A tryptophan, with its broad indole ring and a ring NH able to donate a hydrogen bond, stood out on one face of the DUF1566 domain-containing protein from Comamonadaceae. It lay on a strand, in a site bordered by tyrosine-rich loops. The target sequence, possibly a single domain of the protein, was: MNADKPNILVPAEHGAPFEGGFYGGQIRIGEGIFAVVWAPKADGDIKGLWLPSYTQMPNTDSFYDSMANTVAMAAAGSPIAQQALAAEIAGHKDWCIPARDVLELGYRYLKPTDEENYAYEDGENTSSVPAGDAYTEALPAQTSVEAFRKGGAEAFEEAWYWSSTQASSYRAWLQYFYYGHQSNISKKFEGRARLVRLIQLNA

The starting design was a 70-residue minibinder: MEELLEAVKDAAKLFLGAFPRAKTVEIEVYKQPGYYEIKIRADGGPPEIFVADLPKQTLKLVLAAPPPKQ

The two are predicted to dock like this:
């Protein structure tokens, strides 16, 4: 540990302003631990096809490495990934589409509604720091962060969100931000995504 | 036909994820000029409507139904 090296301190609360967006928890990528930063909704919500063809992609299966997945998607012609990599938001250019386990943290920590989690067999997240247990009807609860509660300026839509994680040659993973379901669907579905940045924390 | 069946399967997956407590599900498929319209409803409620462009193999949700209040 180098005492002269600055450390990045994360906010105490999920949804607090942080690094050009809102703090979304921590994820392990390889040997690194990264803070998740959700883009402001006004600029960070995008839509498009996951991929315009049914191609098995060799470098988009990670549940946790959002940038690597997004770069591979864009190189293969993914419209939504190309939008993500072209974005400049809050002075930053390193936005990407959340991988499955990063997207899960959005629901876990910033759930917009007070509805039950009908997807209580979903949500287990071994990439998260700390690890996330599978959902129950009650957990996760609606976020206490007013801007992210239903009707708030930053609230996730009660809708399906793309992840950057491939499920098969035909399908990619997405998550429903009303009931919590994690599912997969045709890559040629025109879906929405909310962009993230990942900031490595000193370990 | 297989492209249509895959589109219906995908629309149903999205729908059932949104309506997990449905007791009945009705799926109607309408052939339109240049695309198919897939309407799905739970328990006699308002439908969700998807548009499938099968030559391009795209599926788009064009009308969302309100989630149930349970």
């Amino acid at each position: 540990m180098n005492a002269d090296k600055p450390n990045i301190l994360v906010p105490a609360e999920h949804g607090a302003p942080f690094e050009g967006g809102f703090y979304g928890g921590q994820i392990r990528i390889g040997e690194g631990i990264f803070a998740v930063v959700w883009a402001p909704k006004a600029d960070g919500d995008i839509k498009g096809l996951w991929l315009p063809s049914y191609t098995q992609m060799p470098n988009t299966d990670s549940f946790y490495d959002s940038m690597a997945n997004t770069v591979a998607m864009a190189a293969a012609g993914s419209p939504i990934a190309q939008q993500a990599l072209a974005a400049e938001i809050a002075g930053h250019k390193d936005w990407c589409i959340p991988a499955r386990d990063v997207l899960e943290l959005g629901y876990r920590y910033l759930k917009p509604t007070d509805e039950e989690n009908y997807a209580y067999e979903d949500g287990e997240n071994t990439s998260s720091v700390p690890a996330g247990d599978a959902y129950t009807e009650a957990l996760p609860a609606q976020t206490s962060v007013e801007a992210f509660r239903k009707g708030g300026a930053e609230a996730f839509e009660e809708a399906w969100y793309w992840s950057s994680t491939q499920a098969s040659s035909y399908r990619a993973w997405l998550q429903y931000f009303y009931y919590g379901h994690q599912s997969n669907i045709s890559k040629k579905f025109e879906g929405r995504a909310r962009l993230v940045r990942l900031i490595q924390l000193n370990a | 036909m297989e492209e249509l069946l895959e589109a219906v399967k995908d629309a149903a997956k999205l729908f059932l994820g949104a309506f997990p407590r449905a007791k009945t599900v009705e799926i109607e498929v309408y052939k339109q000029p240049g695309y198919y319209e897939i309407k799905i409803r739970a328990d006699g409620g308002p439908p969700e409507i998807f548009v499938a462009d099968l030559p391009k193999q795209t599926l788009k949700l064009v009308l969302a139904a309100p989630p149930p209040k349970q």

All structures and binding effects described here were predicted by computer, and none was measured in a laboratory. Each mutant was made from the best design so far, called the parent, and compared with it. The first parent was the starting design, which could not be placed on the target with confidence.

The first mutant combined Q57Y and L61R, both in the binder's fourth strand, and was predicted to diminish binding. An aromatic ring replaced an amide at one position, and a positive charge replaced a hydrophobic side chain at the other. Neither mutant nor parent had a dependable binding mode, so contacts could not explain the difference. The parent was kept.

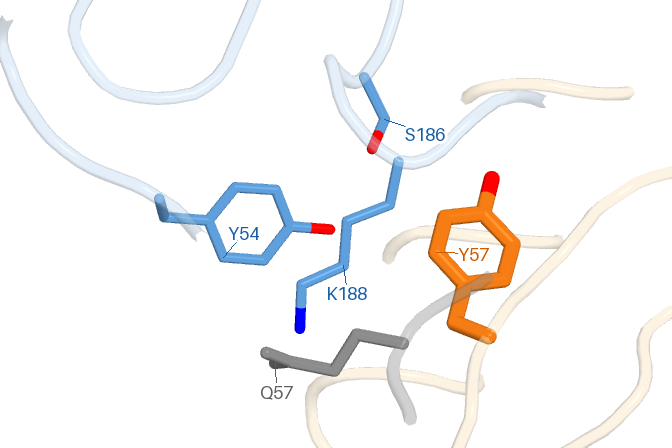
Q57Y is shown with target residues Y54, S186 and K188; in the close-ups, the old side chain is gray, the new one orange and the target's residues blue. Dashes in these pictures mark polar contacts in a single prediction; the text counts only contacts that most of the models share.

R21K, in a binder loop, together with L61I was expected to give a weaker binder. Both changes were conservative: lysine preserved the positive charge, and isoleucine preserved the hydrophobic bulk while moving the branch closer to the backbone. The complex remained too uncertain to interpret, and neither change was retained.

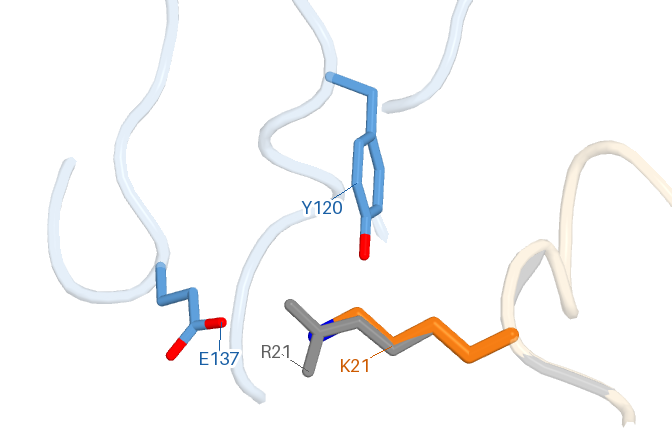
R21K is shown with target residues Y120 and E137, with the old binder laid onto the new pose.

Pairing E6N in the first helix with L61R was predicted to be harmful. The two changes removed a negative charge and added a positive one, but with no reliable placement on the target, the loss could not be traced to any interaction. The starting design remained the parent.

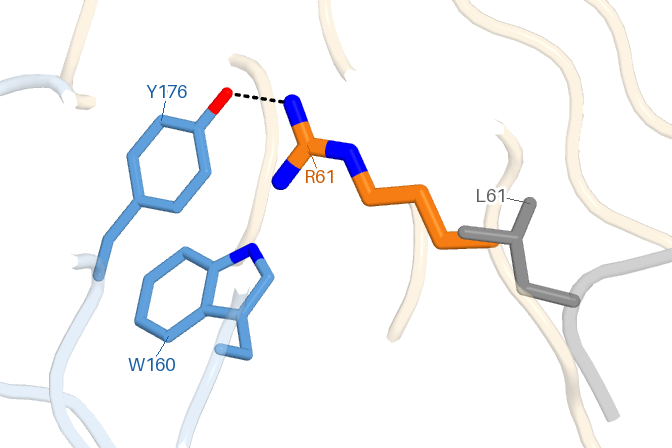
L61R is shown with target residues W160 and Y176.

A mutant carrying L61I and P67M was expected to hurt binding. Methionine replaced a rigid proline in the loop near the binder's C terminus, and again no trustworthy complex emerged. Both arginine and isoleucine at position 61 had now appeared in unfavorable mutants, though always beside another change. Leucine stayed, as did the proline.

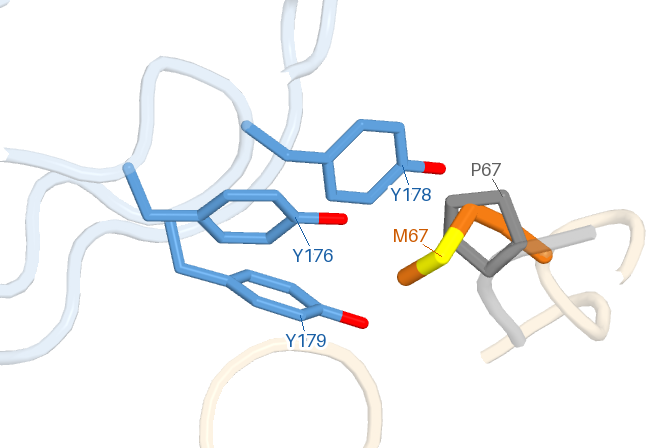
P67M is shown with target residues Y176, Y178 and Y179.

A18E in the first helix, combined with K69R near the C terminus, was predicted to boost binding greatly. The binder now took up a defined position. Its E18 formed a hydrogen bond with the target's W160 and rested against both W160 and Y176. Glutamate suits such a spot because its methylene groups can lie along aromatic rings while its carboxylate accepts a hydrogen bond from the indole NH, and alanine offers neither the reach nor the acceptor. The binder's R69 lay near the target's K150, a pairing of like charges with no obvious benefit. The contacts therefore pointed to E18, although the changes were not tested separately. Both passed into the new parent.

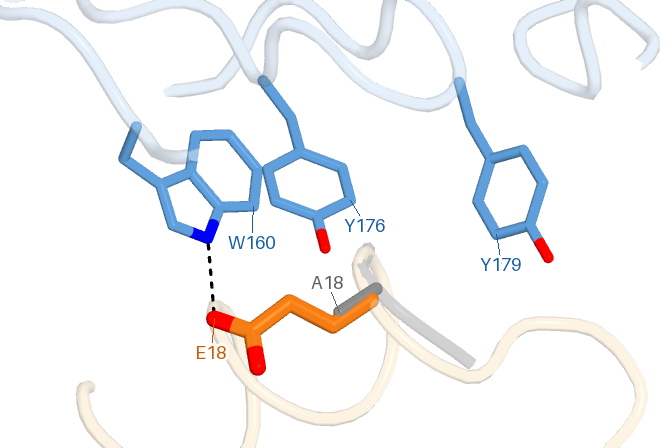
A18E is shown with target residues W160, Y176 and Y179.

The next mutant, A7F with G17M, was expected to be a stronger binder. Both changes enlarged small residues of the first helix. G17 had offered only a backbone hydrogen bond to the target's H181. M17 kept that bond and laid its flexible side chain against W160, H181 and S183, plausibly covering surface that glycine had left bare. F7 merely brushed the target's Y54, S186 and K188, where A7 had made no lasting contact.

The interface also adjusted elsewhere. The binder's E3 gained a hydrogen bond to the target's Y54, and D10 gained one to the backbone of S186. The target's F189 lost its contact with the binder's L14 but gained one with F50. The improvement could not be assigned to either change alone, and both were carried forward.

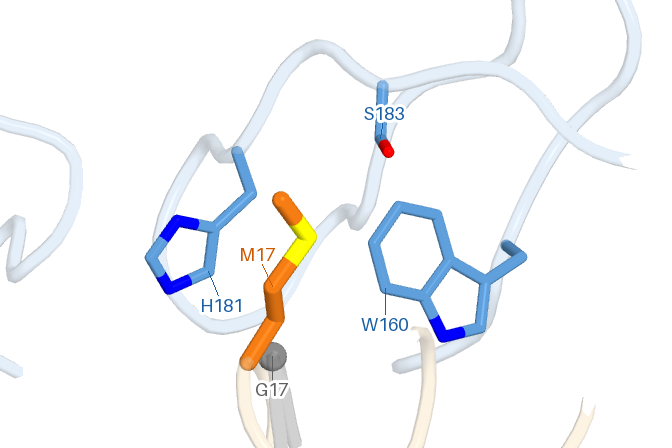
G17M is shown with target residues W160, H181 and S183.

Reversing the change at position 18 with E18A, alongside R21K, was predicted to be damaging. Alanine still touched the target's Y176 but lost both the hydrogen bond and the packing with W160. Lysine at position 21 did what arginine had done, lying against the target's Y118 and hydrogen bonding to it. The lost grip on the tryptophan was thus the likelier cause, and the parent stood.

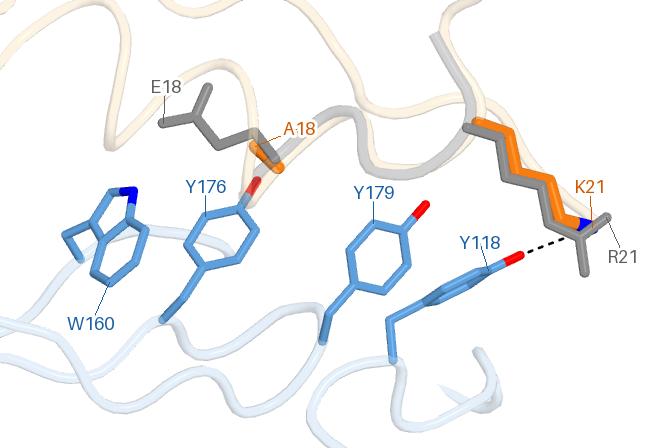
E18A and R21K are shown with target residues Y118, W160, Y176 and Y179.

E3K with D10A was predicted to diminish binding sharply. In the parent, E3 hydrogen bonded to the target's Y54, while D10 formed a salt bridge with R171, leaned on I185 and accepted a hydrogen bond from the backbone of S186. The mutant could no longer be positioned reliably. Reversing one charge and deleting the other probably left this end of the helix poorly matched to a region containing the target's R171 and K188. Both acidic residues were kept.

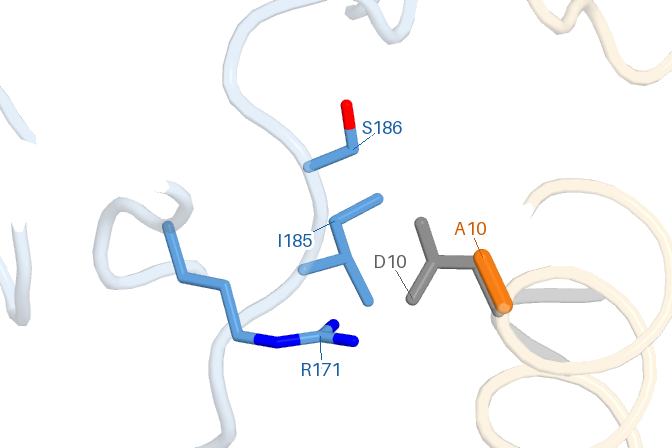
D10A is shown with target residues R171, I185 and S186, with the mutant laid onto the parent's pose.

The combination of E18Y and R21S was expected to make a much weaker binder. No convincing complex remained in place of one in which E18 had engaged the target's W160 and Y176, and R21 had engaged Y118. Tyrosine may have been too large and stiff for the glutamate's space, and serine too short to reach Y118. An aromatic side chain was no guarantee of a fit to an aromatic patch, and the mutant was discarded.

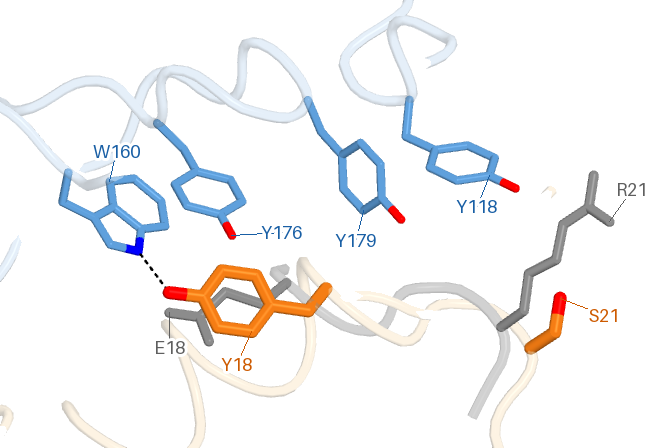
E18Y and R21S are shown with target residues Y118, W160, Y176 and Y179.

D10N together with R69T was predicted to be highly damaging. The binding mode again became uncertain. R69 had no persistent target contact in this parent, which directed suspicion to position 10. Asparagine is nearly the same size as aspartate and can still form hydrogen bonds, but it cannot make a salt bridge with the target's R171. With the earlier alanine mutant, this suggested that the charge itself mattered. The parent was unchanged.

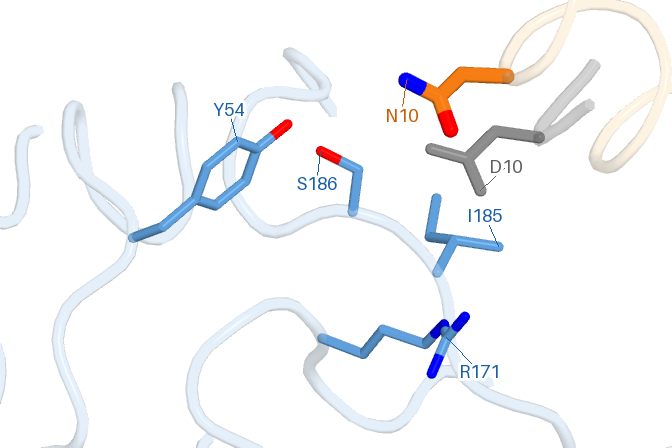
D10N is shown with target residues Y54, R171, I185 and S186.

E6Y in the first helix and Q57G in the fourth strand were together expected to help binding. The contacts offered little explanation. E6 had grazed the target's R171, and Y6 only grazed Y170. Q57 had hydrogen bonded to the target's K188, which G57 hardly touched. In the resulting design, however, the binder's E3 formed a salt bridge with K188 and F7 lay against it, so removing the glutamine may have freed that lysine for other partners. This mutant became the parent.

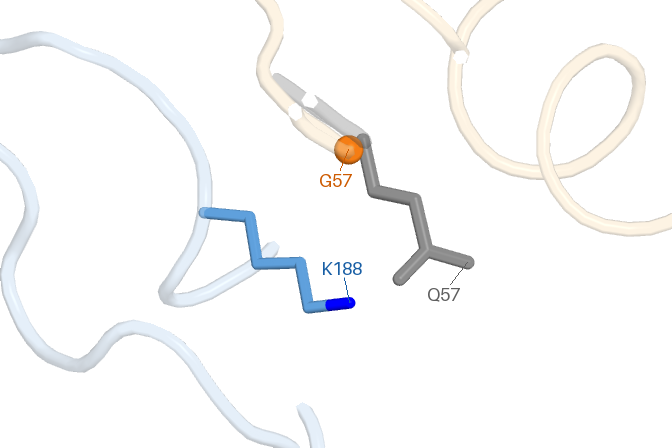
Q57G is shown with target residue K188.

The mutant with L14F and P20T was predicted to be very harmful. In the parent, L14 on the helix nestled against the target's W160 and I185, and P20 in the following loop sat against Y118 and Y179. The mutant had no well-supported placement. Phenylalanine may have crowded the leucine's space, while threonine gave up both the backbone restraint of proline and a ring well suited to lying on tyrosines. Either could have been responsible, and neither was adopted.

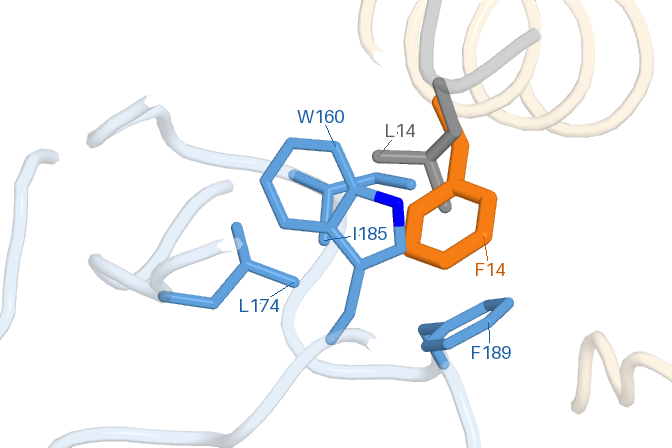
L14F is shown with target residues W160, L174, I185 and F189.

When L14F was paired with E3L, the mutant was expected to be a far weaker binder. Leucine at position 3 could not maintain the salt bridge with the target's K188, the snug contact of L14 with W160 and I185 was again altered, and the complex was once more ill-defined. The recurrence strengthened the case that phenylalanine fitted poorly at position 14, although each time its companion change had also replaced a contacting residue. The parent was retained.

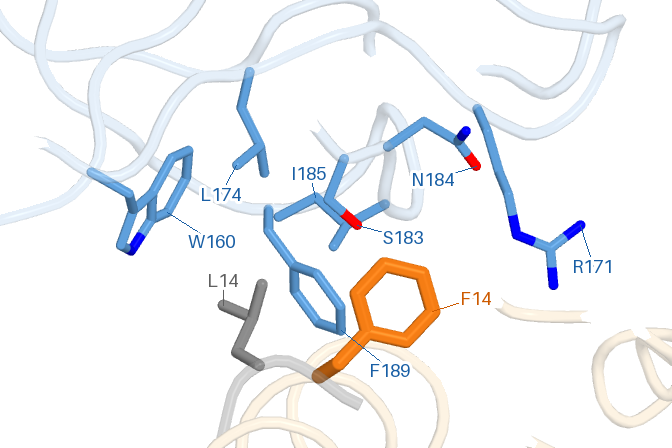
L14F is shown with target residues W160, R171, L174, S183, N184, I185 and F189.

F7Y with E18Q was predicted to hurt binding severely. Yet the binder still docked, and Q18 kept the hydrogen bond to the target's W160 and the contacts with W160 and Y176. At position 7, the packing of phenylalanine against K188 gave way to glancing contacts of tyrosine with Y54, S186 and K188. These differences did not readily explain so large a loss. The added hydroxyl may have displaced the ring, or a neutral amide may have been a poorer acceptor than a carboxylate. Both changes were dropped.

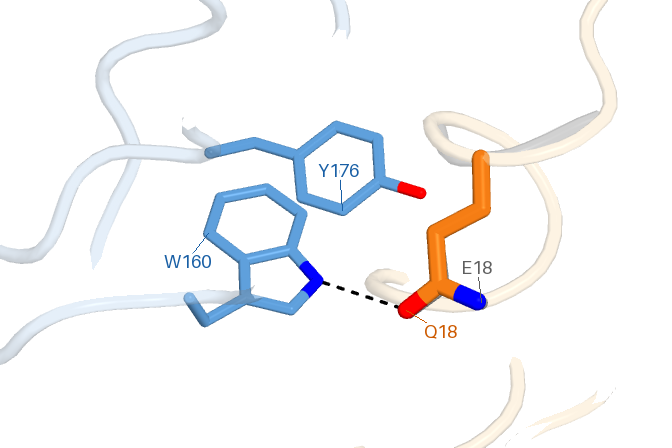
E18Q is shown with target residues W160 and Y176.

F7Q combined with D10H was predicted to diminish binding greatly. Glutamine removed the ring that had lain against the target's K188. Histidine, bulkier than aspartate and mostly neutral, was a poor substitute for a carboxylate that engaged both R171 and the S186 backbone. As with alanine and asparagine at position 10, no credible binding mode survived, and the parent stayed in place.

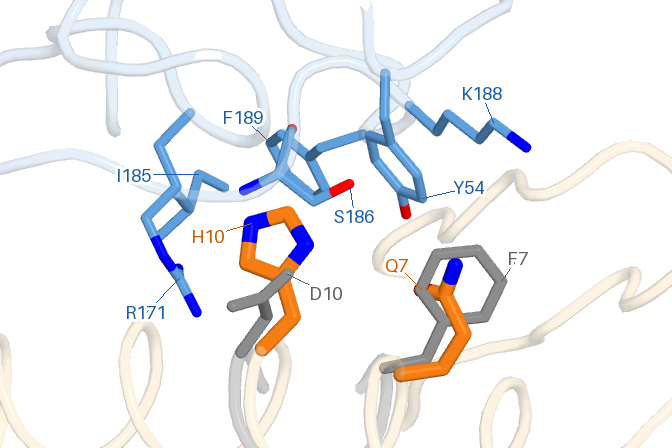
D10H and F7Q are shown with target residues Y54, R171, I185, S186, K188 and F189, with the mutant laid onto the parent's pose.

K13R in the first helix, with L63S in the fourth strand, was predicted to be tolerated, leaving binding about the same. Like lysine, R13 hydrogen bonded to the side chain and backbone of the target's N184. It added packing against R171 but preserved the close approach of two positive charges there. Position 63 stayed out of steady contact as either residue. The binder's Y6 now rested on the target's Y170, and D10 hydrogen bonded to that tyrosine, but these extra contacts brought no clear net gain. The parent was kept.

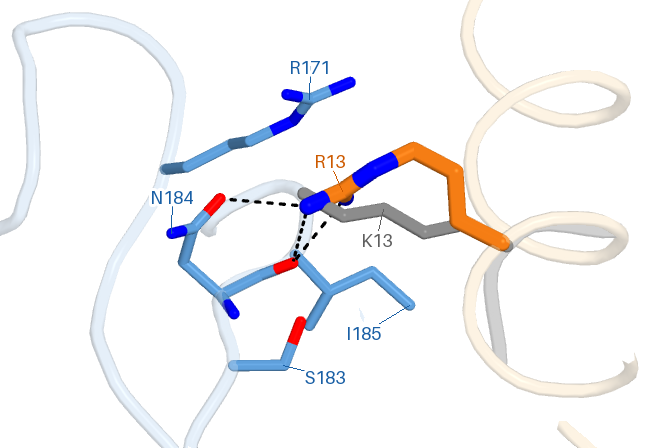
K13R is shown with target residues R171, S183, N184 and I185.

The best design overall was the mutant that introduced E6Y and Q57G, having inherited A7F, G17M, A18E and K69R. It had a confidently modelled interface and was predicted to bind far better than the starting design. Its sequence was: MEELLYFVKDAAKLFLMEFPRAKTVEIEVYKQPGYYEIKIRADGGPPEIFVADLPKGTLKLVLAAPPPRQ

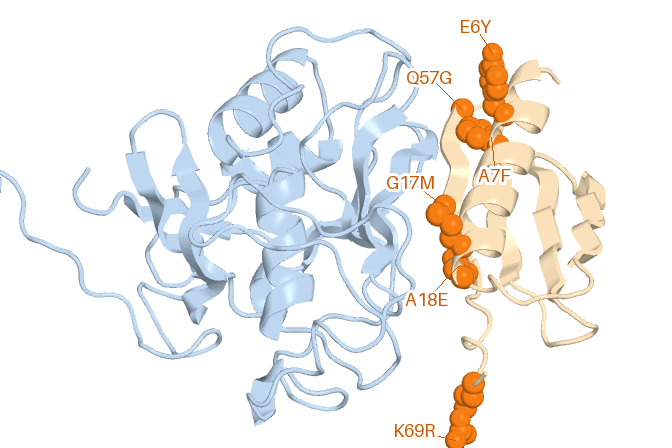
The whole final complex is shown with the target in pale blue, the binder in pale orange and the side chains that differ from the start as orange spheres.

The predictions favored a binder whose helix surrounded the target's W160 with nonaromatic side chains: leucine at position 14, methionine at 17 and glutamate at 18, which supplied both packing and a hydrogen bond. Earlier along the helix they favored negative charge, with D10 facing the target's R171 and S186 backbone and E3 facing K188, which also carried the ring of F7. Position 13 accepted either lysine or arginine as a hydrogen bond donor to the target's N184.

Around this helix, the preferred design set P20 against the target's Y118 and Y179, R21 against E116, and P67 and P68 beside Y178 and Y179. Its hydrophobic F50, L59 and L61 gathered on the target's F189, while the backbone of L59 hydrogen bonded to that of K188 and E190. Several of these contacts were never varied, and since all changes came in pairs, each single-residue preference remained an inference. Within those limits, the predictions argued against removing the negative charge at positions 3, 10 or 18, placing an aromatic ring at 14 or 18, making position 7 more polar, or giving up the proline at 20 or the long basic side chain at 21.